Researcher: The starting design is a 63-residue minibinder against an acyl-ACP thioesterase N-terminal hotdog domain-containing protein from Flavobacteriaceae.

Target sequence: MKRKFSKTFVVTKAAIDDLNHVNNVVYLQWCMDIAEQHWEERAVQSVKDEYVWVALNHYISYKAASFEGDELVIETWIVSLEGVKSERKYKIYRPKDNKTIVEAKTEWCLLKSETKRPSRVPKEIQDMF

Starting design: EVEIKFLAMIEDGRWKLIFISNGKWLIRIFDRKDGQWVLSEEYPATDEEIEFFKRILSEVENN

A model of the two together, with the target as the first chain:
């Protein structure tokens, strides 16, 4: 069973593009934001000081549009932590009508903060998730 | 539908994103305002920015 981390939020006008729906890059931002929140929730301060994550790839499947005022839930979970990488998945849905809006996946690379070079994911980080 | 994009990291409290649009590498910088990320800057990626991401990718593949 994957341990999910989730947040509920309301789509604001700032997210809306010229076509009156959520800008596609904003979905990426929401994915990055919840991934950061999940990391902040689980990681101890010493680990946060020593390491940083960089996203290398993001795959997104747009299932439906969302609009200003929609209440959405975003869920995220880690699929794997191997070598220098982590695979993380996301689902965004609208509870009012049970509509899946987005499904996404990010490939993250762990870097040492000091050198900005890839670092293998230590067991301490693996144990946090 | 699956789109593959090259993405950046958080640096100094800002999201710096690299992506390709119409065959061009672009940078978007987002700042945190009132609990939300707001687009602050958009500009063509410099060769240095592109090479940083390519170096990280190469090192990941070789490790």
């Amino acid at each position: 069973m994957k341990r999910k981390f989730s947040k509920t939020f309301v789509v604001t006008k700032a997210a809306i593009d010229d076509l009156n729906h959520v800008n596609n890059v904003v979905y990426l931002q929401w994915c990055m934001d919840i991934a950061e929140q999940h990391w902040e929730e689980r990681a101890v301060q010493s680990v946060k000081d020593e390491y940083v994550w960089v996203a290398l790839n993001h795959y997104i499947s747009y299932k439906a549009a969302s609009f200003e005022g929609d209440e959405l839930v975003i869920e995220t979970w880690i699929v794997s932590l191997e070598g220098v990488k982590s695979e993380r998945k996301y689902k965004i849905y609208r509870p009012k009508d049970n509509k899946t809006i987005v499904e996404a996946k990010t490939e993250w690379c762990l870097l040492k903060s000091e050198t900005k070079r890839p670092s293998r994911v230590p067991k301490e980080i693996q144990d946090m998730f | 539908e699956v789109e593959i994009k090259f993405l950046a990291m958080i640096e100094d409290g800002r999201w710096k994103l690299i992506f390709i649009s119409n065959g061009k590498w672009l940078i978007r910088i987002f700042d945190r305002k009132d609990g939300q990320w707001v687009l602050s800057e958009e500009y063509p990626a410099t060769d240095e920015e592109i090479e940083f991401f390519k170096r990280i990718l190469s090192e990941v593949e070789n490790n």

How does it sit?

Modeller: All structures and outcomes here are computed, not measured. On the binder's strands, M9 touches target V54, while I10, W15, R32 and W37 meet the target helix bearing Q29, M32, D33 and E36. The binder's helix lays I56, L57 and V60 across a largely nonpolar patch that includes target L56, L111 and P118.

Researcher: Each step mutates the reference, the best binder so far. Is S21R, in the second strand, good or bad for binding?

Modeller: The serine has no lasting contact with the target, and the prediction is neither good nor bad. Arginine finds no partner either, so the starting design remains the reference.

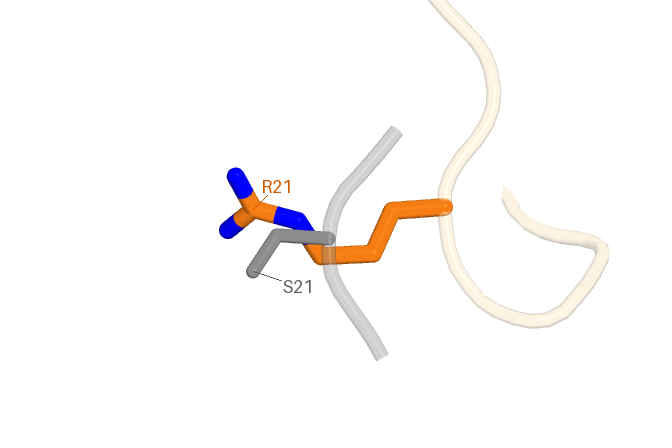
Binder mutation S21R, with the old side chain gray and the new one orange; target residues, otherwise blue, are too distant to appear. Here and below, any dashes link polar atoms that lie close in one sampled model; a bond that most other predictions lack is treated as absent in the text.

Researcher: Binder K5, in the first strand, only grazes target L56 and N57. Is the effect of K5W on affinity positive, negative, or null?

Modeller: Null, as modelled, so K5 stays. Tryptophan just brushes target N57, apparently making little use of its large ring.

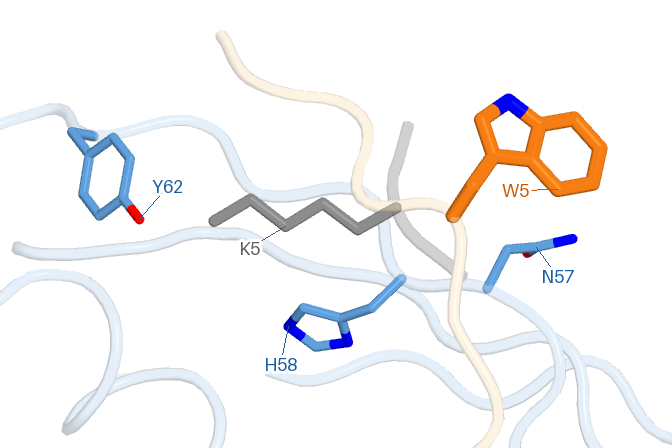
K5W beside target N57, H58 and Y62.

Researcher: Further along that strand, I10 rests against target E36. What's the effect of I10K?

Modeller: Positive, by prediction, and it joins the reference. Lysine still lies against E36 and adds a salt bridge, probably suiting this acidic spot because it offers both a hydrocarbon stem and a positive tip. Binder L7 also gains contact with target L56, and binder W15 with target W108.

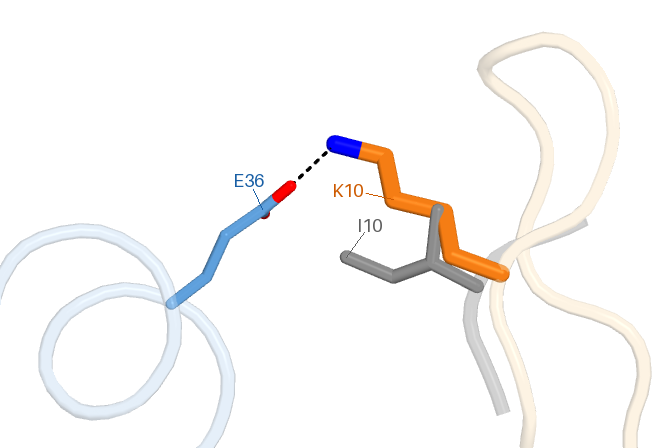
I10K beside target E36.

Researcher: In the binder's helix, I56 nestles against target L111 and P118. Describe the binding consequence of I56R.

Modeller: A large predicted decline, so I56 stays. The variant cannot be placed reliably on the target, leaving no new contacts to interpret. Plausibly, this nonpolar patch accommodates a long, charged side chain poorly.

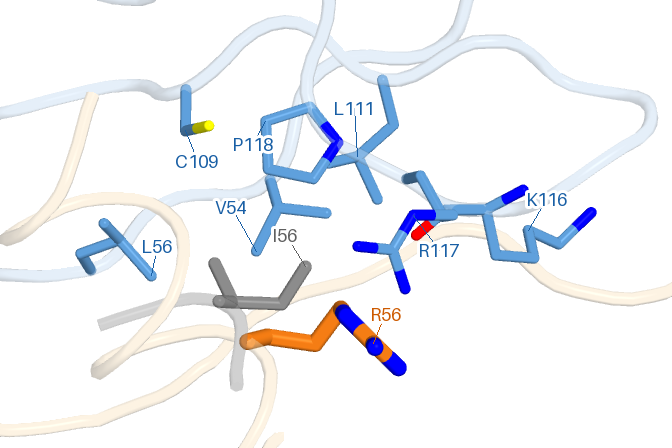
I56R among target residues including V54, L111, R117 and P118.

Researcher: Binder M9 now touches target V54 and K116. Good or bad for binding: M9D?

Modeller: Bad, in the prediction, and it is dropped. Aspartate holds no steady contact, even with target K116 nearby, and the backbone hydrogen bond between binder F6 and target L56 is lost. A short, charged group probably cannot replace methionine's nonpolar packing.

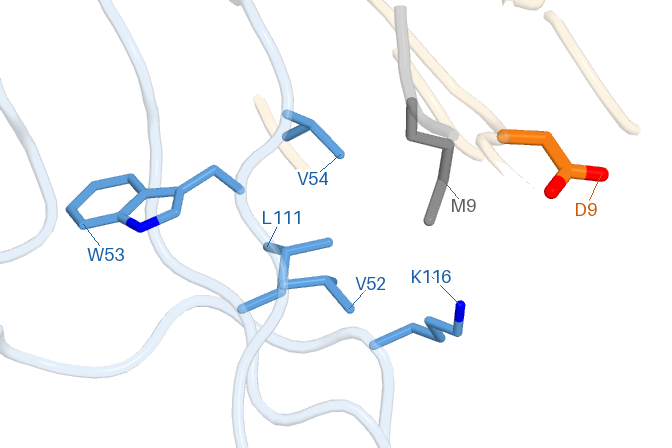
M9D with target V52, W53, V54, L111 and K116.

Researcher: Early in the first strand, E3 lies against target Y59 and hydrogen-bonds to it. Is E3F positive, negative, or null for affinity?

Modeller: Positive, as computed, so the reference now carries E3F and I10K. Phenylalanine gives up that bond but covers both target N57 and Y59, suggesting that this strand surface suits a broad ring. Hydrogen bonds also appear from binder K5 to target N57, and from the binder's F6 backbone to target H58.

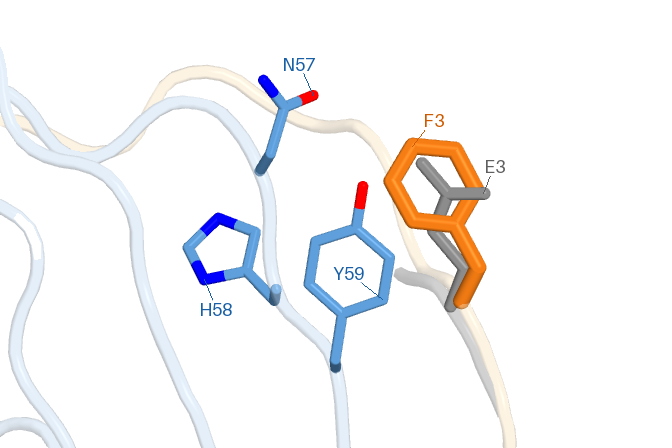
E3F beside target N57, H58 and Y59.

Researcher: Next door, binder V2 pairs backbone to backbone with target I60 and touches target Y62. What does V2N do to binding?

Modeller: Negative is the prediction, so V2 stays. Asparagine keeps both contacts, but the hydrogen bonds just gained by binder K5 and F6 disappear. It favors strand geometry less than valine does, which may shift the pairing further along.

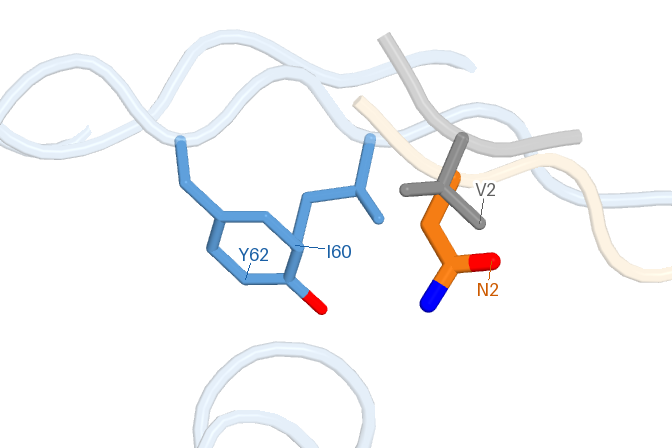
V2N beside target I60 and Y62.

Researcher: Binder A8 shares a backbone hydrogen bond with target A55. How would you sum up A8M?

Modeller: A decline in expected binding, and it is set aside. Methionine keeps the bond and reaches target M32, but binder V2 loses target Y62 and binder F6 loses target L28. The extra bulk may nudge the strand out of position.

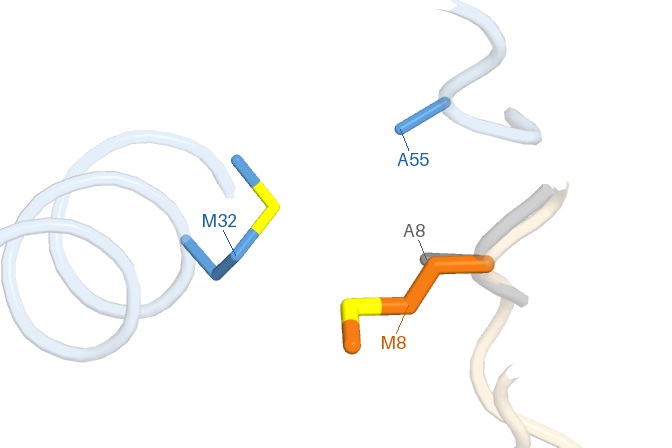
A8M beside target M32 and A55.

Researcher: Back at binder V2, with its contacts to target I60 and Y62, is V2Y good or bad?

Modeller: Bad for predicted binding, so valine remains. Tyrosine preserves both contacts, yet binder F6 loses its touch on target L28 and its bond to target H58. Like asparagine, tyrosine lacks valine's branching next to the backbone, which may help set this strand's shape.

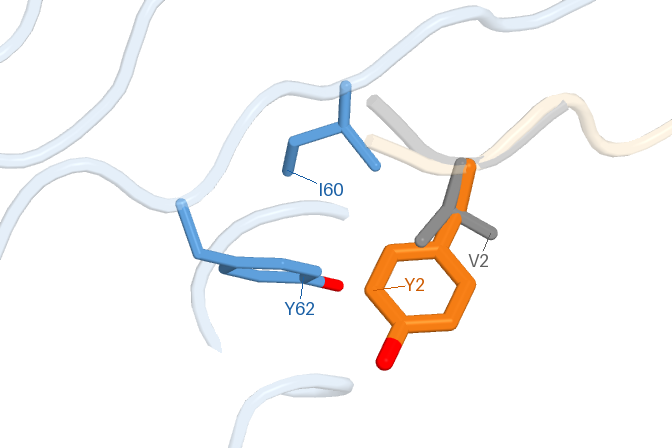
V2Y beside target I60 and Y62.

Researcher: Binder F3 spans target N57 and Y59. Is the effect of F3I positive, negative, or null?

Modeller: Negative for modelled affinity, and F3 is kept. Isoleucine touches Y59 but no longer N57, and the bond from binder F6 to target H58 goes. Being nonpolar seems insufficient here without a ring's reach.

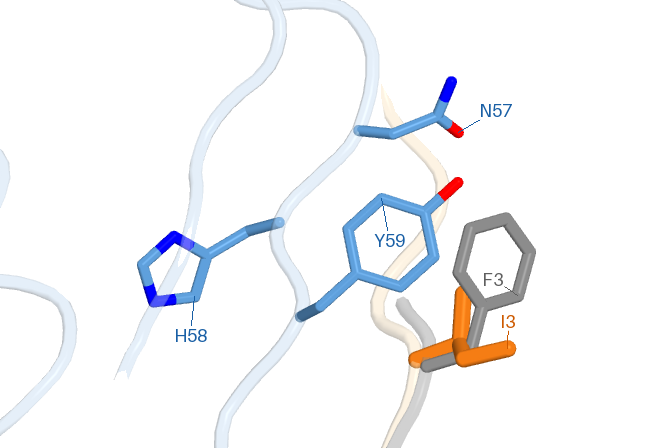
F3I beside target N57, H58 and Y59.

Researcher: In the current reference, M9 leans on target V52 and V54. What's the effect of M9I?

Modeller: Positive, by prediction, and it is carried forward with E3F and I10K. Isoleucine touches both valines plus target K116. The binder's helix adjusts too: its F53 meets target L56, though its E59 loses a salt bridge to target R117. A branched, strand-favoring hydrophobe probably fits here better than flexible methionine or charged aspartate.

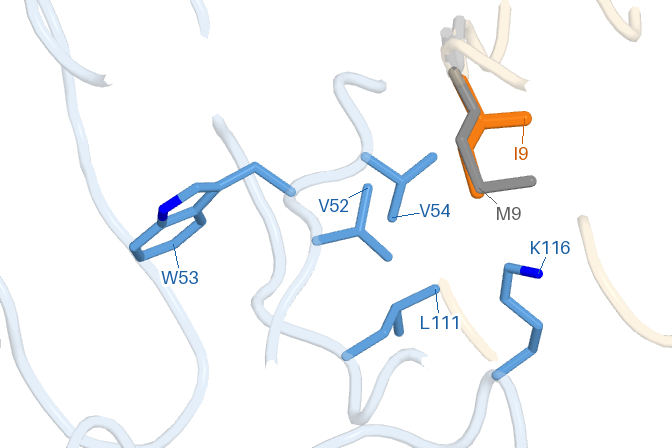
M9I with target V52, W53, V54, L111 and K116.

Researcher: On this new reference, A8 still pairs with the backbone of target A55. Describe the consequence of A8M here.

Modeller: A large decline in computed binding, so alanine stays. Methionine again keeps the pairing and reaches target M32, while binder W15 loses its own contact with M32. Both attempts suggest there is little spare room at this position.

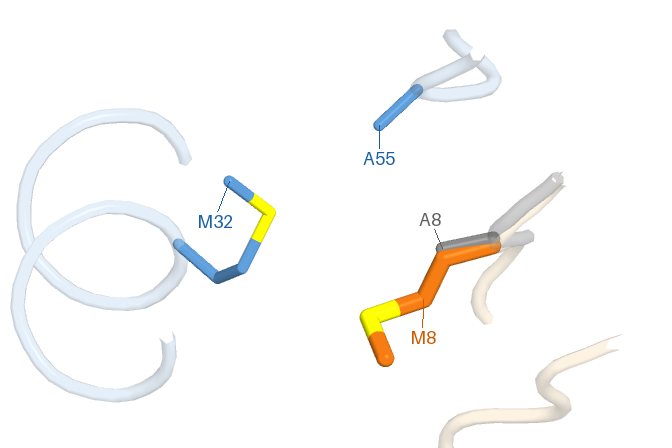
A8M in the I9 background, beside target M32 and A55.

Researcher: Binder V2 now has just its backbone bond to target I60. Is V2N good or bad in this setting?

Modeller: Bad, by a wide predicted margin, and it is discarded. Asparagine keeps the bond and picks up target Y62, but binder K5 and F6 again lose their hydrogen bonds to target N57 and H58. Disturbance along the strand seems to outweigh the local gain.

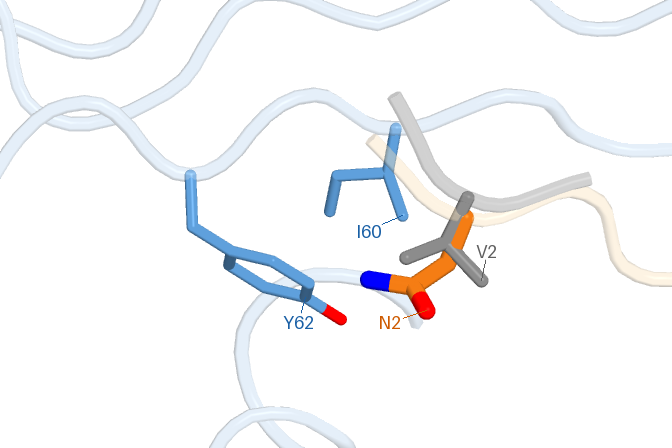
V2N in the I9 background, beside target I60 and Y62.

Researcher: In the binder's fourth strand, Q36 touches target A14 and hydrogen-bonds to its backbone. Is Q36F positive, negative, or null?

Modeller: Null for expected affinity, leaving the reference unchanged. Phenylalanine settles against target A14, A15 and V26, and that added nonpolar contact may roughly repay the lost hydrogen bond.

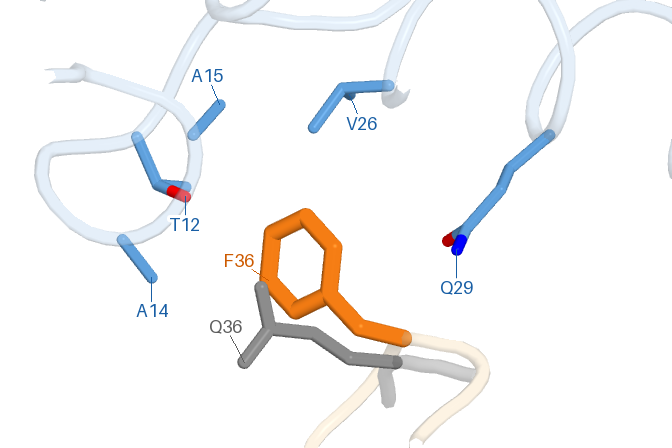
Q36F with target T12, A14, A15, V26 and Q29.

Researcher: V38, on the same strand, makes no persistent target contact. A verdict on V38I?

Modeller: Neutral, as predicted, so V38 stays. Isoleucine doesn't engage the target either, which probably explains why the extra carbon goes unnoticed.

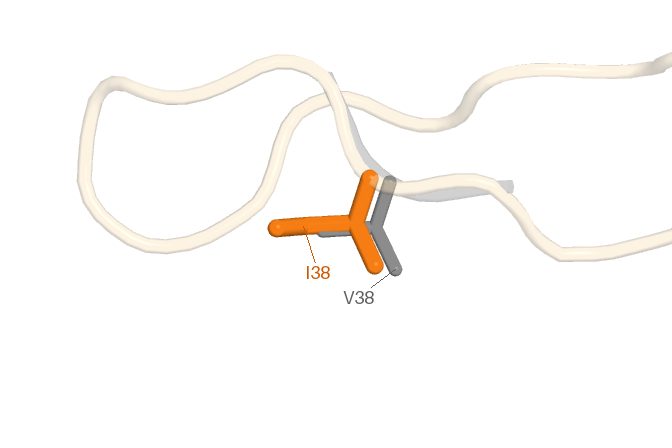
V38I, with no target residue near enough to show.

Researcher: Between those two, binder W37 rests on target Q29, bonds to it through the backbone, and hydrogen-bonds to target D33. What is the consequence of W37L?

Modeller: A steep decline in modelled binding, so tryptophan is retained. Leucine keeps the backbone bond and touches D33, but its side chain cannot donate a hydrogen bond. The packing against Q29 goes, and binder Q36 lets go of target A14. Tryptophan likely matters for both its broad ring and its NH group.

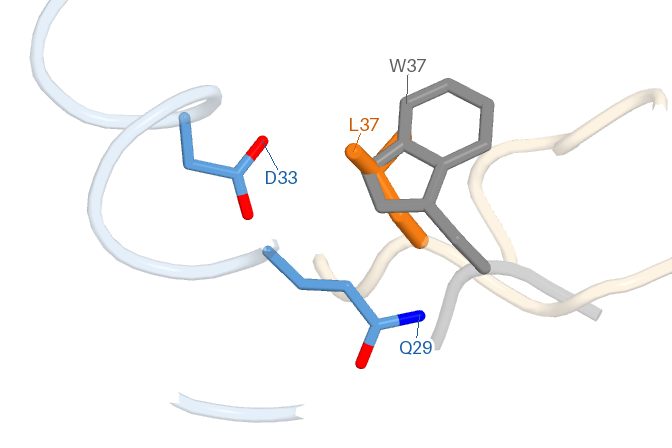
W37L beside target Q29 and D33.

Researcher: Binder F3 still covers target N57 and Y59. Good or bad for binding: F3Y?

Modeller: Neither, according to the prediction, and F3 stays. Tyrosine keeps both contacts and hydrogen-bonds to N57, while binder K5 loses its bond to that residue. This looks like an even exchange, with the ring doing the main work.

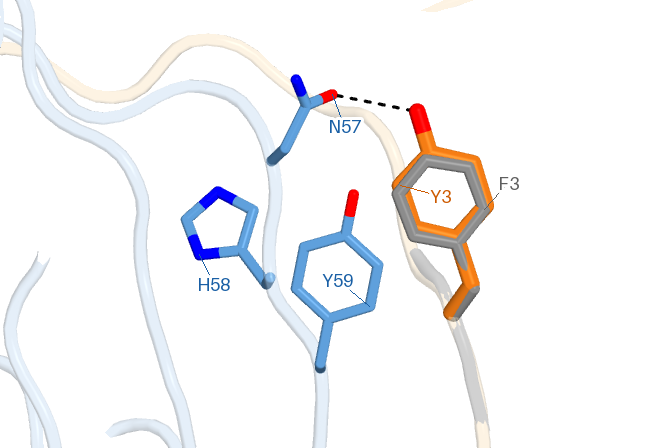
F3Y beside target N57, H58 and Y59.

Researcher: Which design comes out best overall?

Modeller: The one carrying E3F, M9I and I10K. It is predicted to bind far better than the start, and its interface is modelled with confidence.

Its sequence is: EVFIKFLAIKEDGRWKLIFISNGKWLIRIFDRKDGQWVLSEEYPATDEEIEFFKRILSEVENN

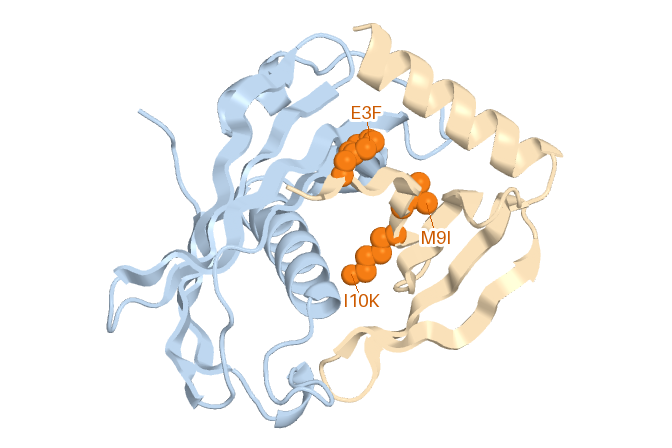
The whole final complex, with the target pale blue, the binder pale orange and the side chains that differ from the start as orange spheres.

Researcher: So what does this target want from a binder?

Modeller: The predictions favor a first strand whose residues 2, 4, 6 and 8 pair with the backbone of target I60, H58, L56 and A55. Along that binder strand they prefer valine at 2, an aromatic ring at 3, a small alanine at 8, a branched hydrophobe at 9, and lysine at 10 facing target E36. Elsewhere they favor keeping binder W37 against target Q29 and D33, and nonpolar binder I56 beside target P118.

They argue against aspartate at binder position 9, arginine at 56, bulk at 8, asparagine or tyrosine at 2, and trading the rings at 3 or 37 for aliphatic side chains. A new local contact appears to be worth little if it unsettles the hydrogen bonds along the paired strand.